An aspartate sits on a strand amid glycines, valines and a proline, a charged group in an otherwise largely nonpolar part of the binding site. It belongs to the target, the probable cobalt-precorrin-6B C(15)-methyltransferase (decarboxylating) of Pyrobaculum calidifontis.

Target sequence: MTWPYATPGIPDELFERAEGVPMTKAEVRSVALSKLRLRRGGVLVDVGCGTGSVSVEAALIMGEGSRVYAVDYDEEALMLTKRNAEKFGVADRVVLVRGKAPEVLAELPKADRYFVGGGGLELPAIIKAAVERMEKGIIVADVVTLESLKAAVEALGELGLDYEVTQIFVARGQRKGRYTVMTALNPVYIITAYA

The starting design is a 65-residue minibinder: GIILKFKDNDGDMTVFVNGIEKEPSEMSEEEKAHTIDQLFYLLVFGNLTEKLAKRVEEEIELLQQ

Here is the predicted structure of the unmutated complex.
Amino acid sequence: MTWPYATPGIPDELFERAEGVPMTKAEVRSVALSKLRLRRGGVLVDVGCGTGSVSVEAALIMGEGSRVYAVDYDEEALMLTKRNAEKFGVADRVVLVRGKAPEVLAELPKADRYFVGGGGLELPAIIKAAVERMEKGIIVADVVTLESLKAAVEALGELGLDYEVTQIFVARGQRKGRYTVMTALNPVYIITAYA
Amino acid sequence: GIILKFKDNDGDMTVFVNGIEKEPSEMSEEEKAHTIDQLFYLLVFGNLTEKLAKRVEEEIELLQQ
């Protein structure tokens, strides 16, 4: 078992990656997974799955009988997600879906948990589509611009949904000789919406 | 969706908008906005070298001209 631990937080370097294919980094990924409130045996739709790091960790957390629908428009992203799901022993729980959100979401089973990465200014349409597929559940999105944050929050207000916004600042220590220097990562907003 | 591909010739980048390769001059204002936002997303999560991050920043500037 490549990750035998009960917690999220797989080090980023353990995932297969490619330049230009997004990966939510370990600290942000761990918070996002916590905000999702995943259930054992549950179902998650991972919109914009990139390398699949959220899909893989969600499948590990949810365990046997669970399903993750890993959605991406980019075939290279889906192939990385497949390889990472195989590497971490969860390929039987991860379904690869090539398609464009929001449209493709109508073709998937209903789900009560959605993670949206890289939705950007498309977040209003993606959130609305996800809400139409749920009776009750949680949508978590990450954004990196104030413009996409504003767009998403305005859409949530129009839908009448409760939500939280969490800004995550991460700094990682880097060893330089006998010293450790802190290096900041770019801040990220995590939006948690309760449908 | 916006997909970015890097060619084997160091630092060259191709942008796909809904499956169609487009230059900045071929994009609508809405397509430019979505592309710019996705380029910022890649600066944060895209696993880019310094060289490619600089190329992405240059593209963001071009798209705003």

All structures and binding effects here are computed rather than measured, so they may be mistaken.

The binder's first helix places Y41 against that aspartate, D142, and F45 against target residues 22 to 25. Its N-terminal segment meets target Y73, D74 and E76, while the loop after the helix follows target E19 and G20.

With N18F/Y41F/N47Y, the modelled interaction gets weaker than at the start. F41 still rests on target P22 and V144, but without the hydroxyl it gives up hydrogen bonds to target D142 and the G118 backbone. That is a plausible cost, though the loop mutations confound it: F18 loses a backbone hydrogen bond to target Y73, and Y47 spreads onto target D12, M23 and K25.

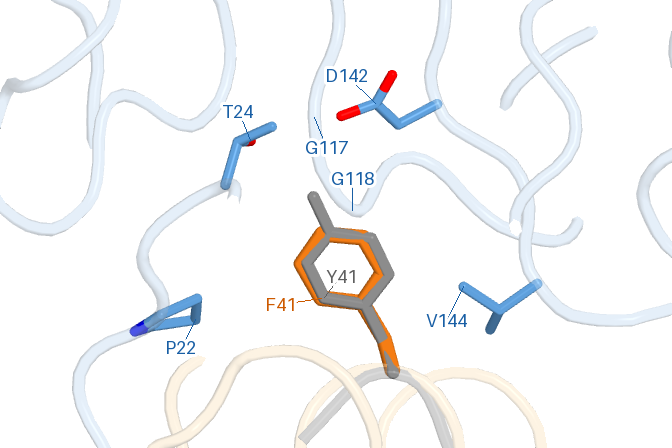
Y41F, with the old side chain in gray, the new in orange, and target residues including P22, G118 and D142 in blue. These views use one predicted model apiece and draw its polar contacts as dashes; a bond that most other predictions lack is treated as absent in the text.

D37A/F40H, both in the first helix, is computed to be unfavorable. Alanine cannot keep the aspartate's hydrogen bond to target T145, whereas H40 leans on T145 as the phenylalanine does. The starting sequence remains the working design.

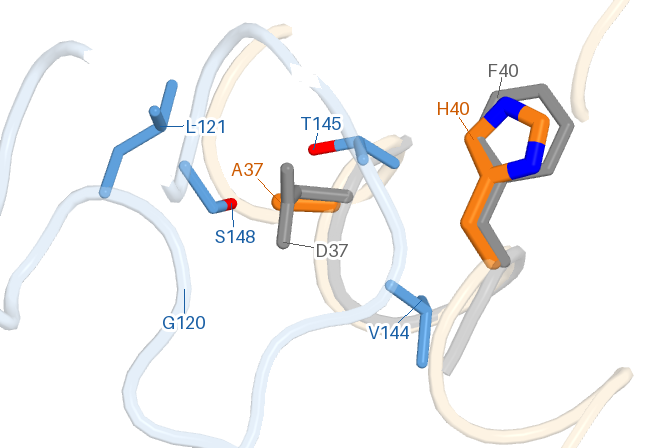
D37A/F40H beside target L121, V144 and T145.

E30I/F40H/L52S is predicted to bind more tightly and becomes the working design. In the second helix, S52 replaces leucine packing against target E19 with a hydrogen bond, a natural match for a carboxylate. H40 stays on target T145, and position 30 makes no lasting contact before or after. The new bond may explain the gain, but no mutation is isolated.

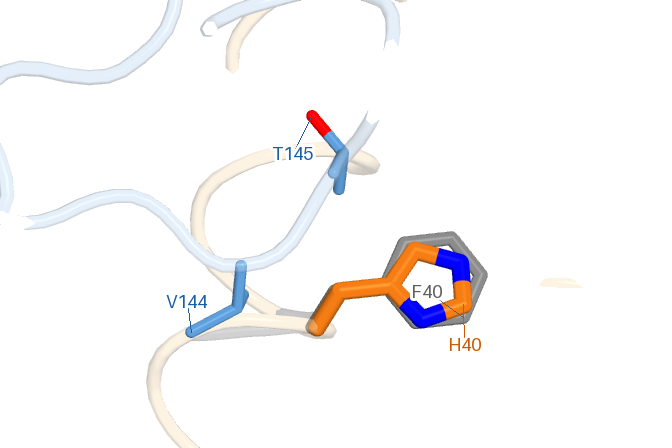
F40H next to target V144 and T145.

Adding G1S makes the modelled interaction stronger, and it is carried forward. The N-terminal glycine only grazes target K100, while serine settles against target Y73, perhaps because even a small side chain offers the ring some surface.

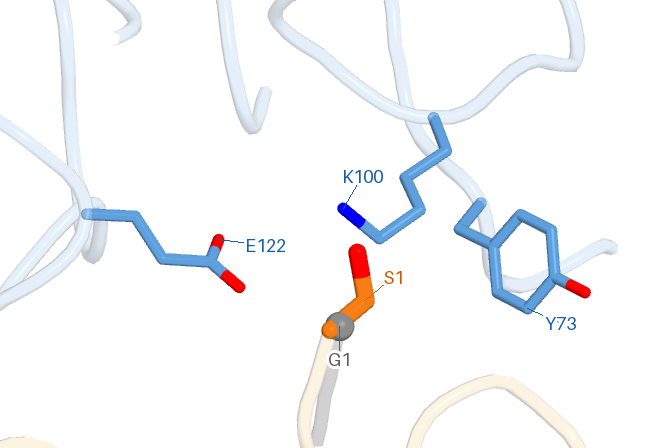
G1S with target Y73, K100 and E122.

D37A on its own is predicted to bind more weakly. The aspartate lies against target L121 and T145 and hydrogen-bonds to the threonine; alanine hardly reaches this surface. Those lost contacts probably account for the penalty.

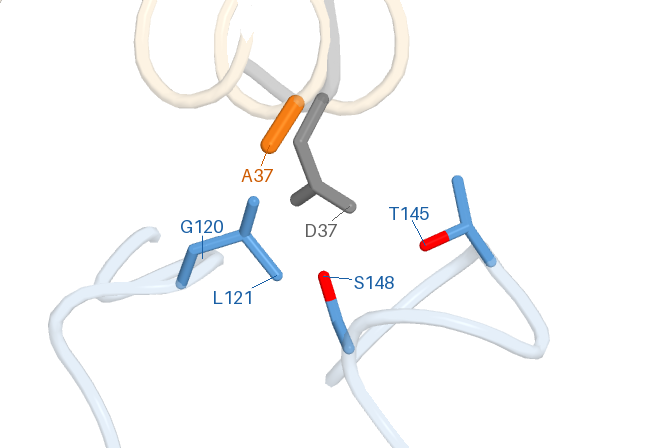
D37A near target G120, L121, T145 and S148.

L4N/D37M is computed to be strongly unfavorable. Methionine contacts target G120, L121 and E147 but forfeits the T145 hydrogen bond. Position 4, on the binder's first strand, remains peripheral, yet its neighbors suffer: I3 leaves target Y73 and D74, and K5 loses its salt bridge to D74. Either mutation could be responsible.

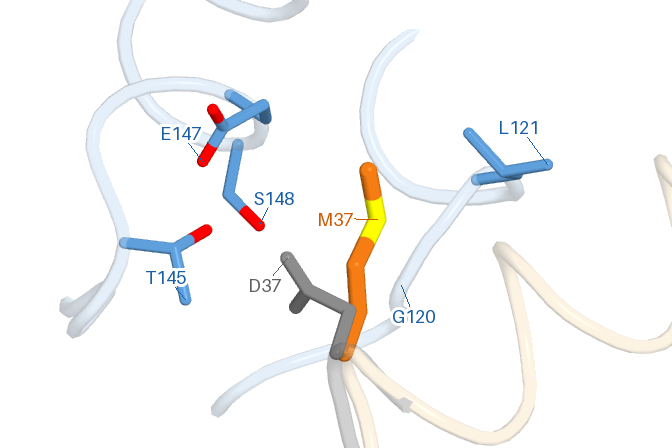
D37M among target G120, L121, T145 and E147.

The modelled interaction gets much weaker with F6Q/D37S. On the first strand, Q6 hydrogen-bonds to target E19 but drops the ring's contact with G20. S37 trades target T145 for hydrogen bonds to S148 and the L121 backbone. The new polar contacts apparently fail to compensate, though they leave the size of the drop unexplained.

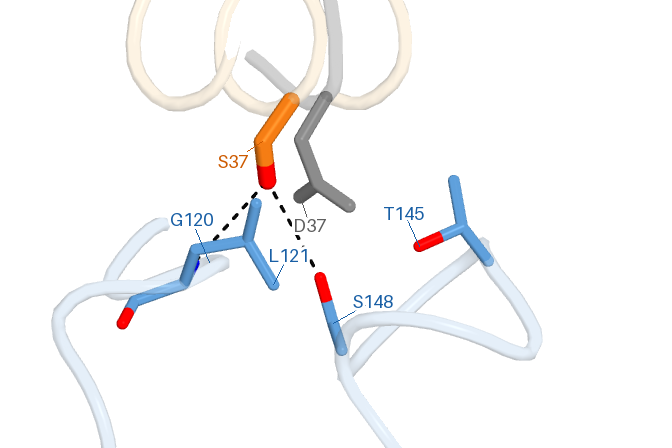
D37S with target L121, T145 and S148.

F6D/F45T/T49K is predicted to bind more weakly. F45 spans target P22 through K25 and reaches V188; the smaller threonine retains only P22 and the backbone hydrogen bond with M23. D6 disengages from target E19 and G20, possibly through charge repulsion, and K49 loses the threonine's side-chain hydrogen bond to E19. Each could contribute.

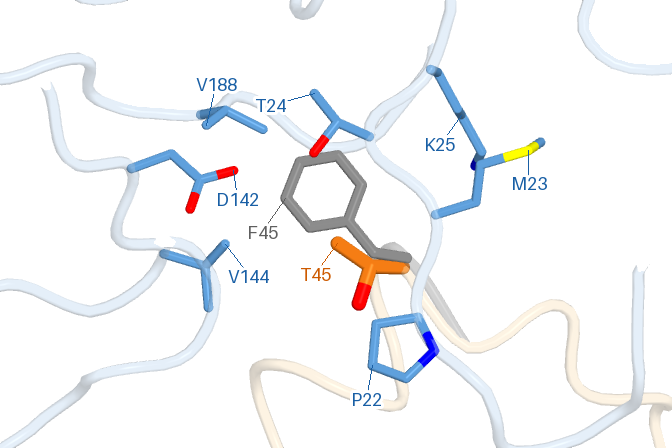
F45T facing target P22, M23, T24, K25 and V188.

For L4Y/D37K/L42I, the computed effect is highly unfavorable. Like methionine, K37 reaches target E147 and abandons T145. Y4 and I42 both touch target G20, but binder Y41 loses its hydrogen bond to the target's G118 backbone, suggesting that the helix sits less well.

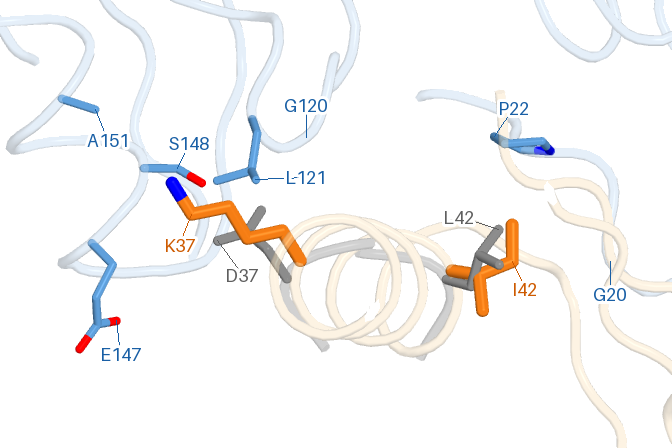
D37K/L42I with target G20, P22, L121 and E147.

A33P leaves the modelled interaction essentially unchanged and is not kept. Either residue only brushes target L121. Proline often disrupts helices, but may be tolerated this near the start of one.

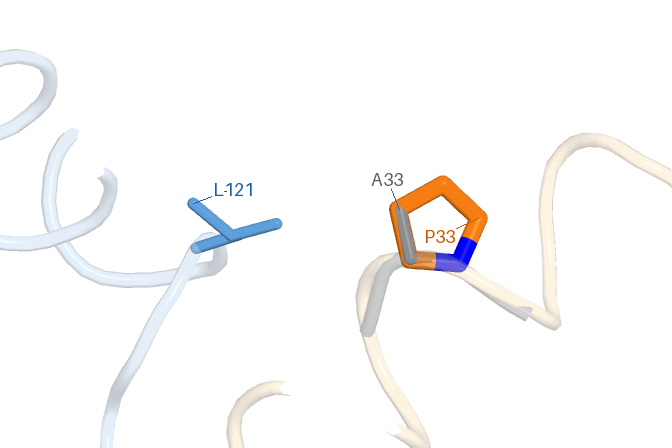
A33P beside target L121.

H34T/F45Q weakens the modelled interaction. T34 largely withdraws from target L121 and E122. Q45 keeps the backbone bond with target M23 and adds a hydrogen bond to D142, but sheds the ring's broad packing. As with threonine, this suggests that position 45 needs nonpolar bulk, although neither substitution is tested alone.

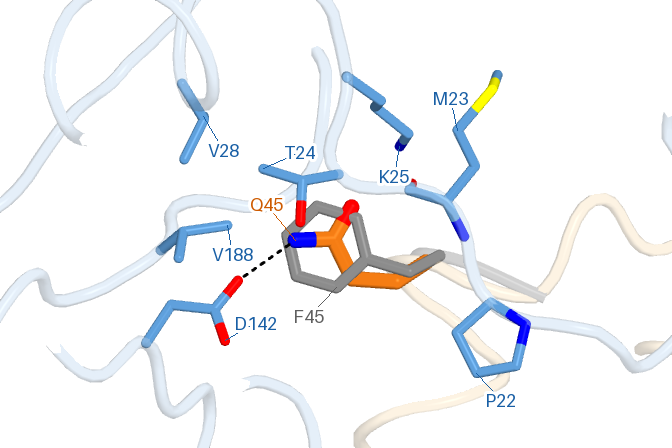
F45Q amid target P22, M23, D142 and V188.

D8F/D37A is predicted to bind more tightly, and both mutations enter the working design. On the first strand, D8 has no stable partner, whereas F8 covers target E19 and G20, with binder F6 relinquishing E19. A37 touches target L121 but still lacks the T145 bond. Since D37A alone is unfavorable in the same background, the gain points to D8F. A ring can lie close against glycine, and removing a negative charge near E19 may also help.

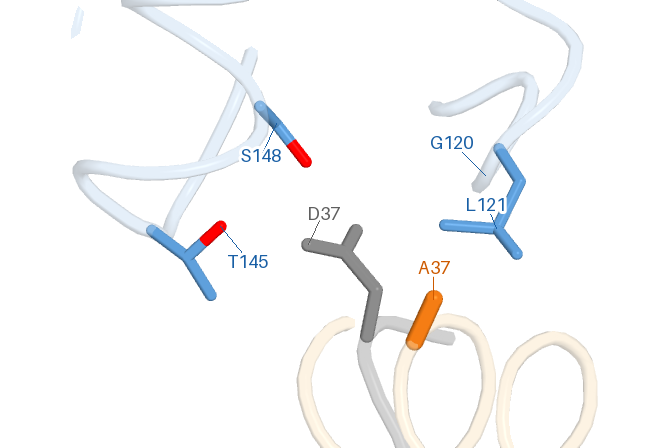
D37A alongside target G120, L121, T145 and S148.

V44Q, late in the first helix, is computed to be unfavorable. Glutamine preserves valine's contacts with target K25, V144 and N186, reaches V188, and hydrogen-bonds to the backbone of N186 and P187. These local gains do not explain the result. Burying an amide may cost more than its bonds return, and binder K5 also loses its salt bridge to target E76.

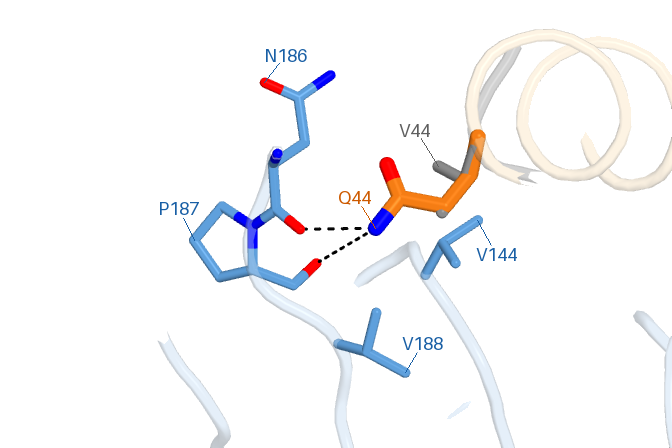
V44Q against target V144, N186, P187 and V188.

With S1W/F8K/V44I, predicted binding is far weaker. K8 gives up the ring's contacts with target E19 and G20, consistent with the inferred value of F8. I44 keeps valine's partners. W1 lies on target Y73 and K100, but binder I2 and L4 lose their backbone hydrogen bonds to that patch, so the penalty may be shared.

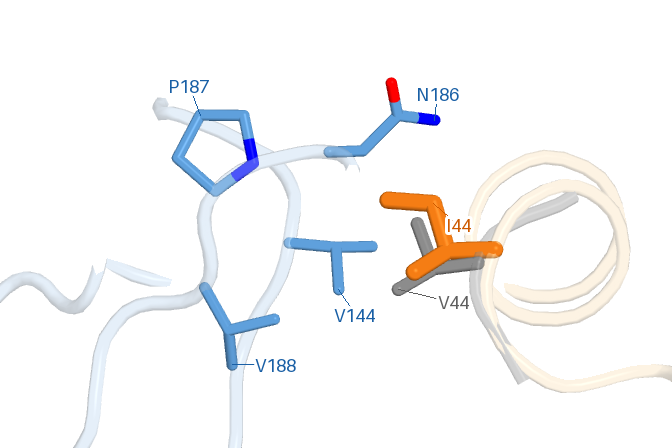
V44I with target V144, N186, P187 and V188.

The modelled interaction gets weaker with I3K/L4V/N47D. In the binder's loops, K3 adds a hydrogen bond to the target's A101 backbone, and D47 forms salt bridges with target R17 and K25. Against that, V4 loses the backbone bond to target Y73, and binder I2 and K5 lose their links to target K100 and E76. The new charge pairs seem not to offset a rearranged N-terminal segment.

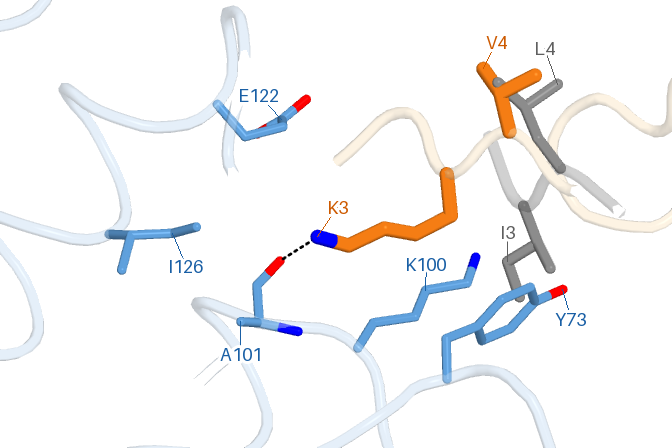
I3K/L4V near target Y73, K100, A101 and E122.

The best design of the series carries G1S/D8F/E30I/D37A/F40H/L52S. Its interface is modelled with confidence, and it is predicted to bind much more tightly than the start.

Final sequence: SIILKFKFNDGDMTVFVNGIEKEPSEMSEIEKAHTIAQLHYLLVFGNLTEKSAKRVEEEIELLQQ

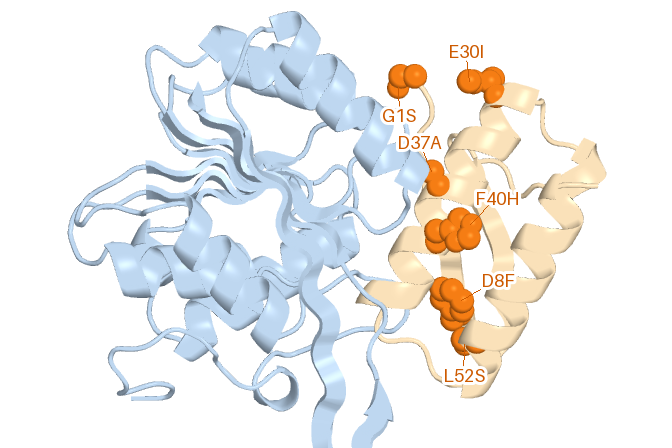
The whole final complex, with the target pale blue, the binder pale orange, and side chains that differ from the start as orange spheres.

The predictions favor a binder whose helix presents tyrosine at 41, bonding to target D142 and G118, phenylalanine at 45 across target P22 and its neighbors, and a compact valine at 44. Around target E19 and G20, they favor an aromatic ring at binder position 8 and, less certainly, small hydroxyl side chains at 49 and 52. Near target Y73 and K100, they prefer serine to glycine at position 1, with the nearby backbone hydrogen bonds intact.

At binder position 37, aspartate is preferred for its bond to target T145; alanine appears in the best design but is unfavorable alone. Designs with methionine, lysine or serine there fare much worse, though always alongside other mutations. The predictions also discourage polar replacements at 8, 44 and 45, even where these add hydrogen bonds.